Designing a minibinder against an NlpC/P60 domain-containing protein

The target was an NlpC/P60 domain-containing protein from Alphaproteobacteria.

Target sequence: MRREIVKRARAWLGTPYLAGASQRGVATDCAGLIEGLARELNLACPSRSCLSGGLLEAVQSVLLAGEHPFAGDVILLAQTPGGEPVHAGLMVSPDRFIHAHWTAGVVENRYGRWFQARTCGVFIWPETPQSTTPVLQEI

Starting binder sequence: DEILEILEDEFEKMSKKELFKLTDDLDELNAKLKKEGIDSEITIKIEEIIYFIRENFLPLKPQ

Computed backbone of the complex, before any changes:
């Protein structure tokens, strides 16, 4: 499931930004990317909320809280560390994520210190396995 | 600080798409340098440049 989520998220790369939109290859916003992925993959769908104060509640109502971001997980971001969530993204690897930025559209970025410091929460699709696979057993 | 003052005029001339790519490229470069054991004044300065661009030119929410 997580590979399918990542593969589908990458199909949205290059989608132009438009507030309130959720249409792959045509237009989306940050919430629209998350909604669109859920719709296309038949996942639990966060309600379309505006970026003003509803985003966290919408995600919390449908997704499971996580501690560390894994591929396929949703992250919520604030403009400043410890601030209110104003943005959302989708992890595609331990160190990269995809999001719809208002100036660039849907892009992939390194999940570096700037983004990590501004992460308000990590959220797990209930349809994916728990993120705590015993890594030590597999290394 | 002096590097940031010199570069600020150039950042103002760049498109947001160009700035987005620049910050991602710099972030990847710093990750590679640190992996090679180069975590020095230069990686600190590069990180300062990334922070400056993201905070002043690439806010996550439209202003």

All structures and binding effects here were predicted by a model, and experiments might show otherwise.

1. Tyrosine in place of the binder's Glu28, with leucine in place of Arg54, was predicted to be neutral. Tyr28, on helix 2, gave up a salt bridge to target Arg96 and contact with Arg110. Leu54, on helix 3, lay against target Trp114 and Phe115 as arginine had, suggesting that an aliphatic chain could serve there without a charge. The starting design remained the baseline.

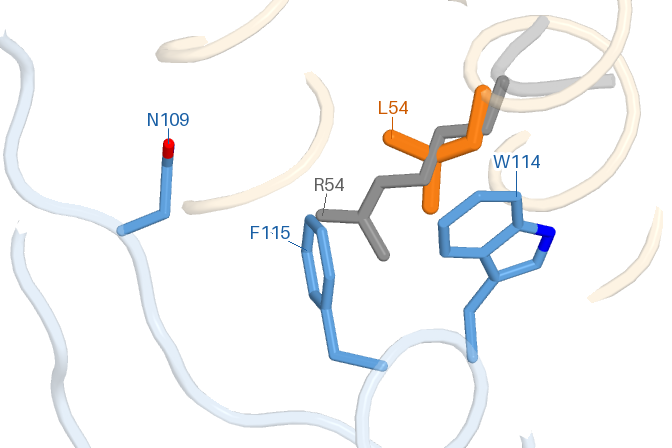
Leucine (orange) in place of Arg54 (gray), with target Asn109, Trp114 and Phe115 in blue. The close-ups each come from a single predicted structure, whose polar contacts are dashed; the text goes by what most predictions agree on, which may be fewer bonds.

2. Pairing proline in place of Ser40 with leucine in place of Arg54 left predicted binding about the same. Neither residue at position 40 made lasting contact with the target, and leucine again rested on target Trp114 and Phe115. Binder Glu28 lost its contacts although it was not edited. Neither swap was kept.

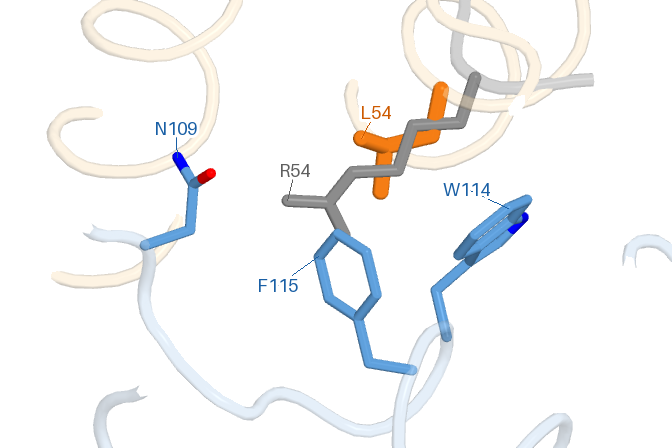
Leucine in place of Arg54, beside target Trp114 and Phe115.

3. Valine in place of Lys16 and glycine in place of Leu60 were predicted to diminish binding sharply. Lys16 had touched target Thr103, while Leu60, in the binder's C-terminal loop, had nestled against target His87 and Trp114 and made a backbone hydrogen bond to Gln79. The candidate could not be placed reliably on the target. Glycine may have removed an anchor and loosened the loop, but neither swap was tested alone.

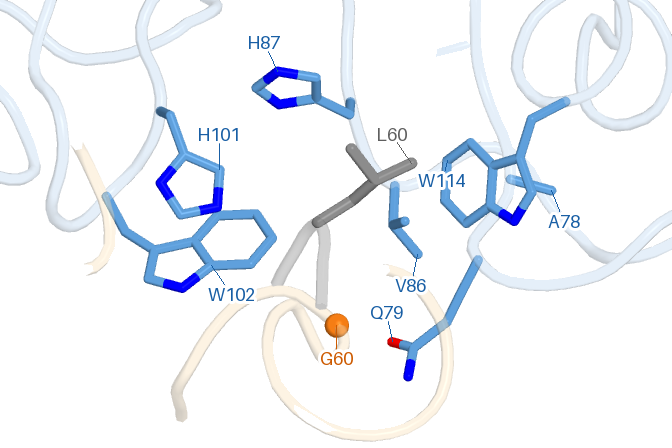
Glycine in place of Leu60, near target Gln79, His87 and Trp114.

4. With asparagine in place of Phe20 and glutamine in place of Pro59, the predicted effect was neutral. Phe20 had covered target His99, His101, Ala104, Val107 and Asn109; the smaller Asn20 touched Val107 and hydrogen-bonded to Asn109. Gln59 preserved the backbone hydrogen bonds to target His101 and Trp102. New contacts, including binder Leu58 against target His101, may have offset the missing ring. The baseline stayed.

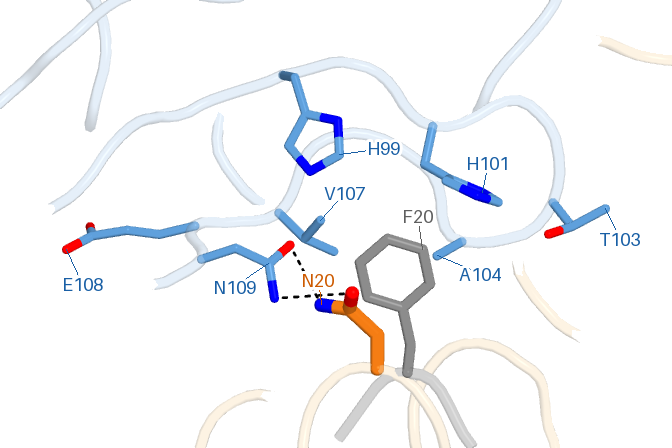
Asparagine in place of Phe20, near target His101, Val107 and Asn109.

5. Asparagine in place of Asp24 was predicted to boost binding. The aspartate, on helix 2, had formed a salt bridge with target Arg96 and hydrogen bonds to Asn109 and the backbone of Arg110. Asparagine kept only the bond to Asn109, while binder Lys16 gained contact with target Trp102, and binder Leu60 with target Val86. The local contacts did not explain the gain, though a neutral amide may be cheaper to shield from water. This candidate became the baseline.

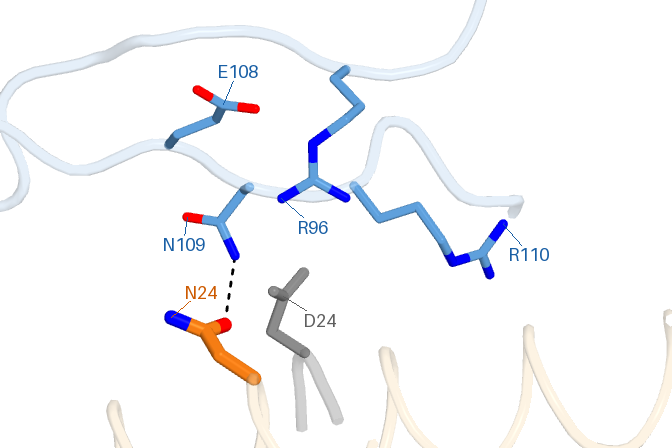
Asparagine in place of Asp24, with target Arg96, Asn109 and Arg110.

6. Histidine in place of Arg54 was predicted to be deleterious. It still met target Trp114 and Phe115, but contacts shifted along helix 2: Lys16 left target Trp102, Asp27 lost its salt bridge to target Arg110, and binder Ala31 parted from that arginine. The short, rigid ring may have altered how the binder sat.

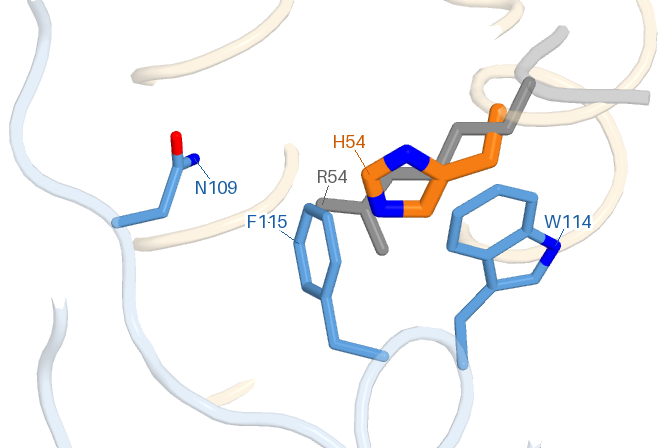
Histidine in place of Arg54, beside target Trp114 and Phe115.

7. A candidate with asparagine in place of Phe20 and leucine in place of Pro62 was predicted to be strongly deleterious. Phe20 had lain on target His101, Ala104 and Val107, and binder Pro62 on target Trp102; no dependable bound arrangement emerged without them. Since Asn20 had been tolerated in candidate 4, the cause could have been Leu62, the combination or the different background.

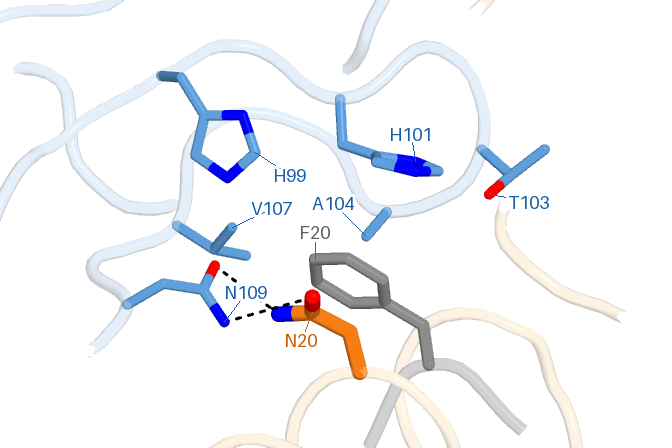
Asparagine in place of Phe20, with target His101, Ala104 and Val107.

8. Serine in place of Lys16, together with histidine in place of Lys17, was predicted to diminish binding. Ser16 still reached target Trp102 but no longer Thr103. His17 made a backbone hydrogen bond to that threonine, which Lys17 had only grazed. The new bond may not have repaid the loss of the long side chain at position 16, although the swaps were not separated.

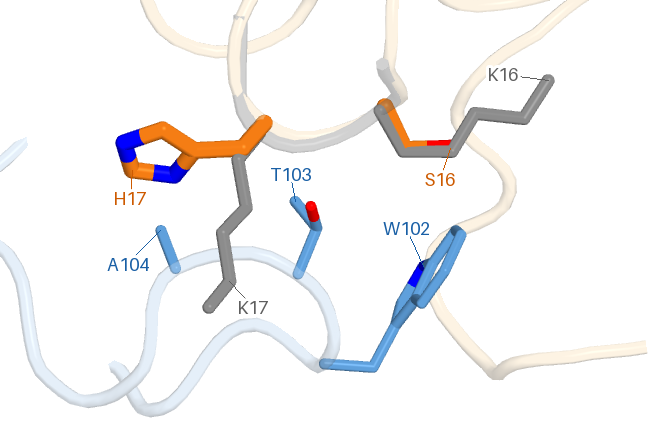
Serine and histidine in place of Lys16 and Lys17, near target Trp102 and Thr103.

9. For threonine in place of Lys61, the prediction was neutral. Both side chains leaned on target Val86, so this loop contact apparently needed neither the length nor the charge of lysine. The baseline kept Lys61.

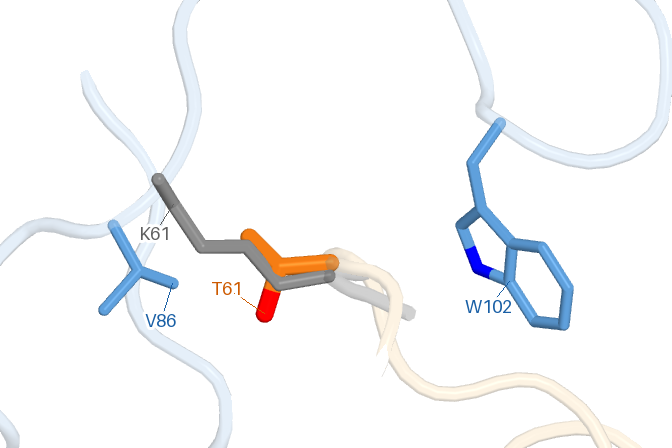
Threonine in place of Lys61, with target Val86 and Trp102.

10. Lysine in place of Glu12 and aspartate in place of Glu55 were predicted to be beneficial. Position 12, on helix 1, had no stable target contact before or after. On helix 3, Asp55 kept the salt bridge to target Arg118 and added a hydrogen bond to Trp114. The shorter acid plausibly fitted better, though the charge reversal at position 12 could also have contributed. Both swaps entered the baseline.

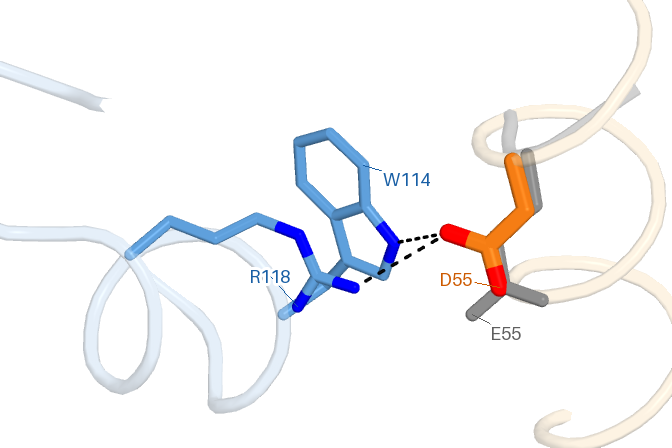
Aspartate in place of Glu55, with target Trp114 and Arg118.

11. Putting leucine in place of Phe20 and methionine in place of Tyr51 was predicted to diminish binding. Leu20 held target His101 but lost Ala104 and Val107. Met51 lay against target Arg113 and Trp114 but lacked tyrosine's hydrogen bond to the Trp114 backbone, and binder Glu47 lost its salt bridge to target Arg113. Either swap could have been responsible.

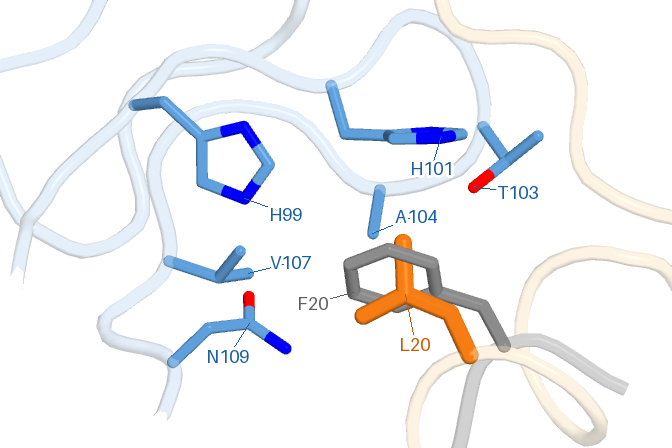
Leucine in place of Phe20, near target His101, Ala104 and Val107.

12. Histidine in place of Arg54, now on the baseline carrying Lys12 and Asp55, was predicted to be deleterious. Contact with target Trp114 and Phe115 survived, yet binder Lys16 again left target Trp102, and binder Asp27 again lost its salt bridge. Binder Tyr51 also lost its hydrogen bond. The repetition suggested that histidine disturbed the interface beyond its own neighbours.

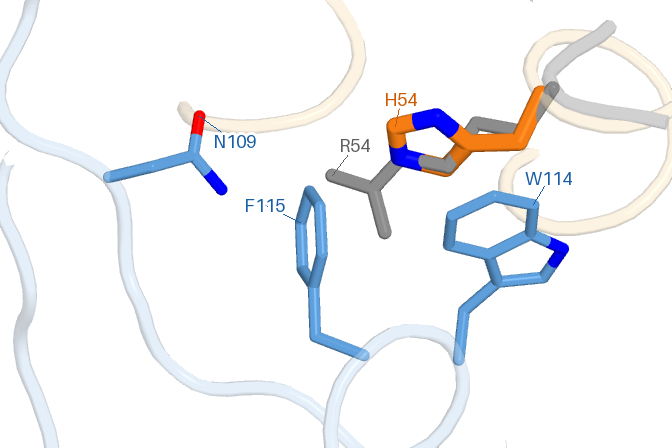
Histidine in place of Arg54, with target Asn109, Trp114 and Phe115.

13. Combining glutamine in place of Phe20 with histidine in place of Arg54 was predicted to diminish binding greatly. Gln20 touched target His101 and hydrogen-bonded to Asn109 but gave up Ala104 and Val107. His54 kept its aromatic neighbours, while binder Asp27 and Glu47 lost their salt bridges. The drop exceeded that for histidine alone, implying an added cost from glutamine.

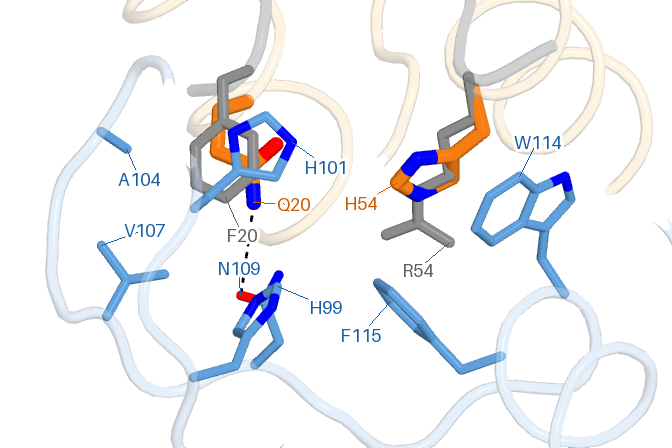
Glutamine and histidine in place of Phe20 and Arg54, with target His101, Asn109, Trp114 and Phe115.

14. Serine in place of Phe20, with tyrosine in place of Leu60, was predicted to be severely deleterious. No trustworthy complex was obtained, so the new contacts were unknown. Serine was probably too small to span target His101, Ala104 and Val107, and tyrosine's hydroxyl may have suited leucine's site by target Val86, His87 and Trp114 poorly.

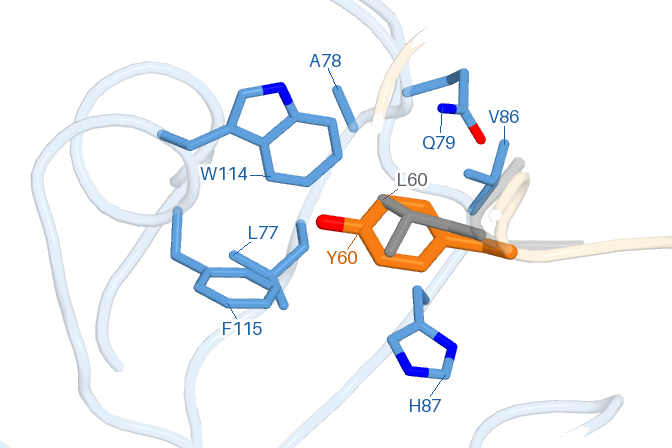
Tyrosine in place of Leu60, near target Val86, His87 and Trp114.

15. With alanine in place of Lys16 and valine in place of Phe20, predicted binding was greatly diminished. Ala16 touched target Thr103 and Ala104 but not Trp102, and binder Val20 retained only target Val107. Binder Tyr51 also lost its hydrogen bond. Shrinking side chains a helical turn apart probably left this patch poorly covered, despite new contacts from binder Lys17 and Asn24.

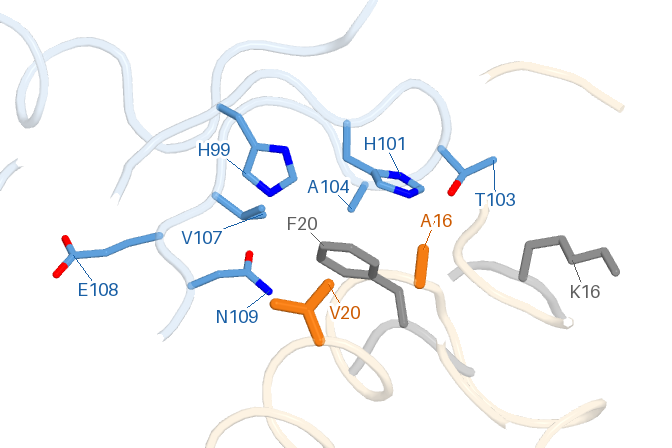
Alanine and valine in place of Lys16 and Phe20, with target Thr103, Ala104 and Val107.

16. Phenylalanine in place of Leu60 was predicted to be neutral. It kept all of leucine's contacts and also pressed against target Leu77, Ala78, Gln79 and Phe115. The site seemed to have room for a larger hydrophobic group, but touching more of the target brought no computed advantage. Leu60 stayed.

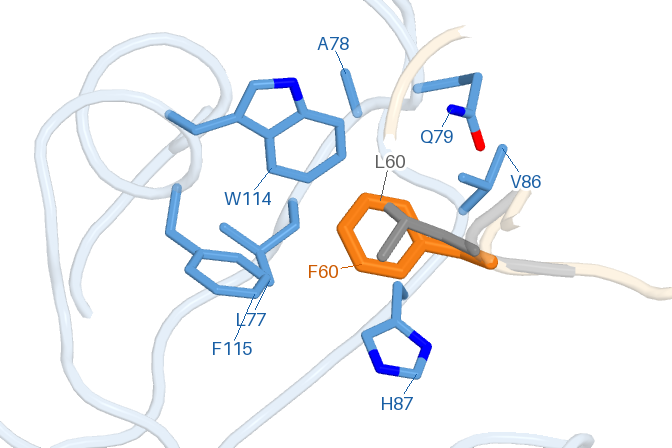
Phenylalanine in place of Leu60, among target Leu77, His87, Trp114 and Phe115.

17. Tyrosine in place of Lys61 was predicted to diminish binding. The ring kept contact with target Val86 and reached target Leu51, but binder Leu60 lost its hold on that valine and binder Lys16 left target Trp102. Because threonine had been tolerated here, bulk was a likelier cause than the loss of charge.

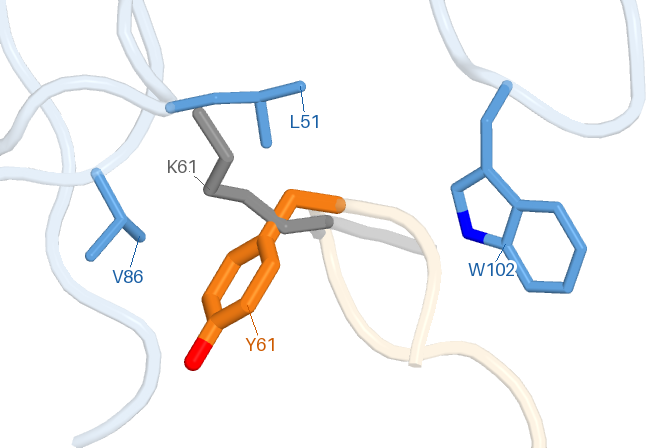
Tyrosine in place of Lys61, with target Leu51, Val86 and Trp102.

18. Alanine in place of Thr23 and glutamate in place of Lys34 were predicted to boost binding. Position 23 had no persistent target contact in either form. Lys34 had held a positive charge close to target Arg113, whereas Glu34 formed a salt bridge with it. Turning repulsion into attraction was the likely reason, although that swap was not tested alone. Both swaps joined the baseline.

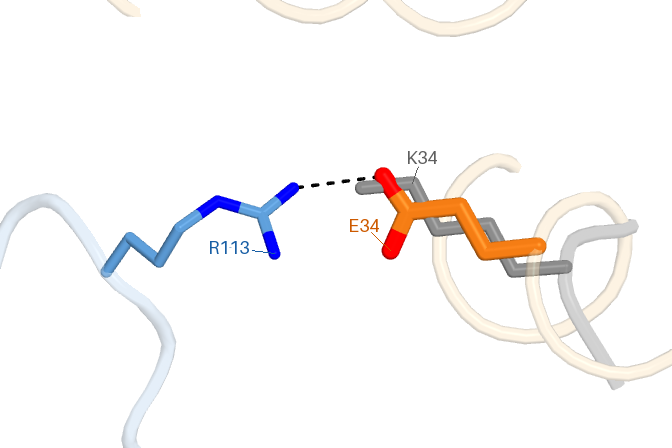
Glutamate in place of Lys34, beside target Arg113.

19. Threonine in place of Ala31, with phenylalanine in place of Tyr51, was predicted to be deleterious. Thr31 hydrogen-bonded to target Arg110, where alanine had simply rested against it. Phe51 touched target Arg113 and Trp114 but had no hydroxyl to bond to the Trp114 backbone. That loss, shared with Met51, may have mattered, though each came with another swap.

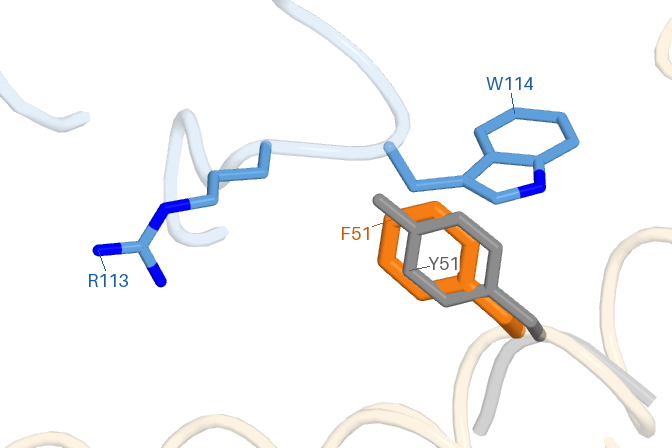
Phenylalanine in place of Tyr51, with target Arg113 and Trp114.

Candidate 18 was the best design overall, with predicted binding far better than that of the start. It carried Lys12, Ala23, Asn24, Glu34 and Asp55.

Final binder sequence: DEILEILEDEFKKMSKKELFKLANDLDELNAKLEKEGIDSEITIKIEEIIYFIRDNFLPLKPQ

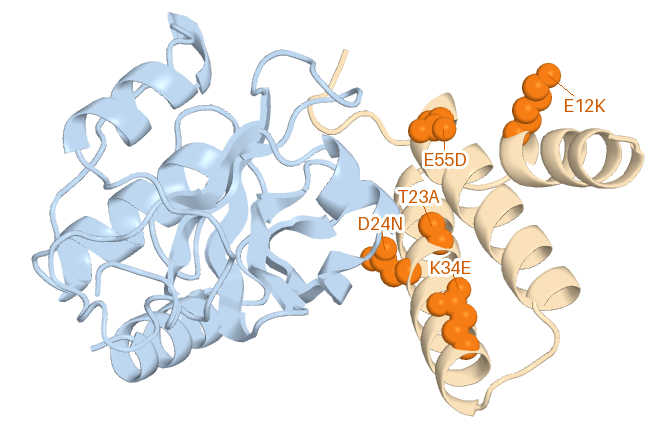
The final complex, with the target in pale blue, the binder in pale orange and the side chains that differ from the start as orange spheres.

The predictions favored a binder that met the target's arginines with acids. In the confidently modelled final interface, binder Asp27 paired with target Arg110, Glu28 with Arg96, both Glu34 and Glu47 with Arg113, and Asp55 with Arg118. A positive charge at binder position 34 appeared worth avoiding. Position 24 was the exception, where neutral asparagine bonded to target Asn109 was preferred to aspartate.

Elsewhere on helix 2, the predictions favored keeping the long Lys16 against target Trp102 and Thr103, and the aromatic Phe20 across target His101, Ala104 and Val107. Replacements of Phe20 always came with another swap, and all fared worse except asparagine alongside Gln59. On helix 3, the favored partners for target Trp114 were Tyr51, with its hydroxyl, and Arg54, where leucine seemed tolerable but histidine was not.

In the binder's loop, Pro59 and Pro62 lay against target Trp102. Binder position 60 accepted hydrophobic leucine or phenylalanine, whereas paired swaps that put glycine or tyrosine there were predicted to be strongly deleterious. At position 61, the predictions favored lysine or threonine over bulky tyrosine.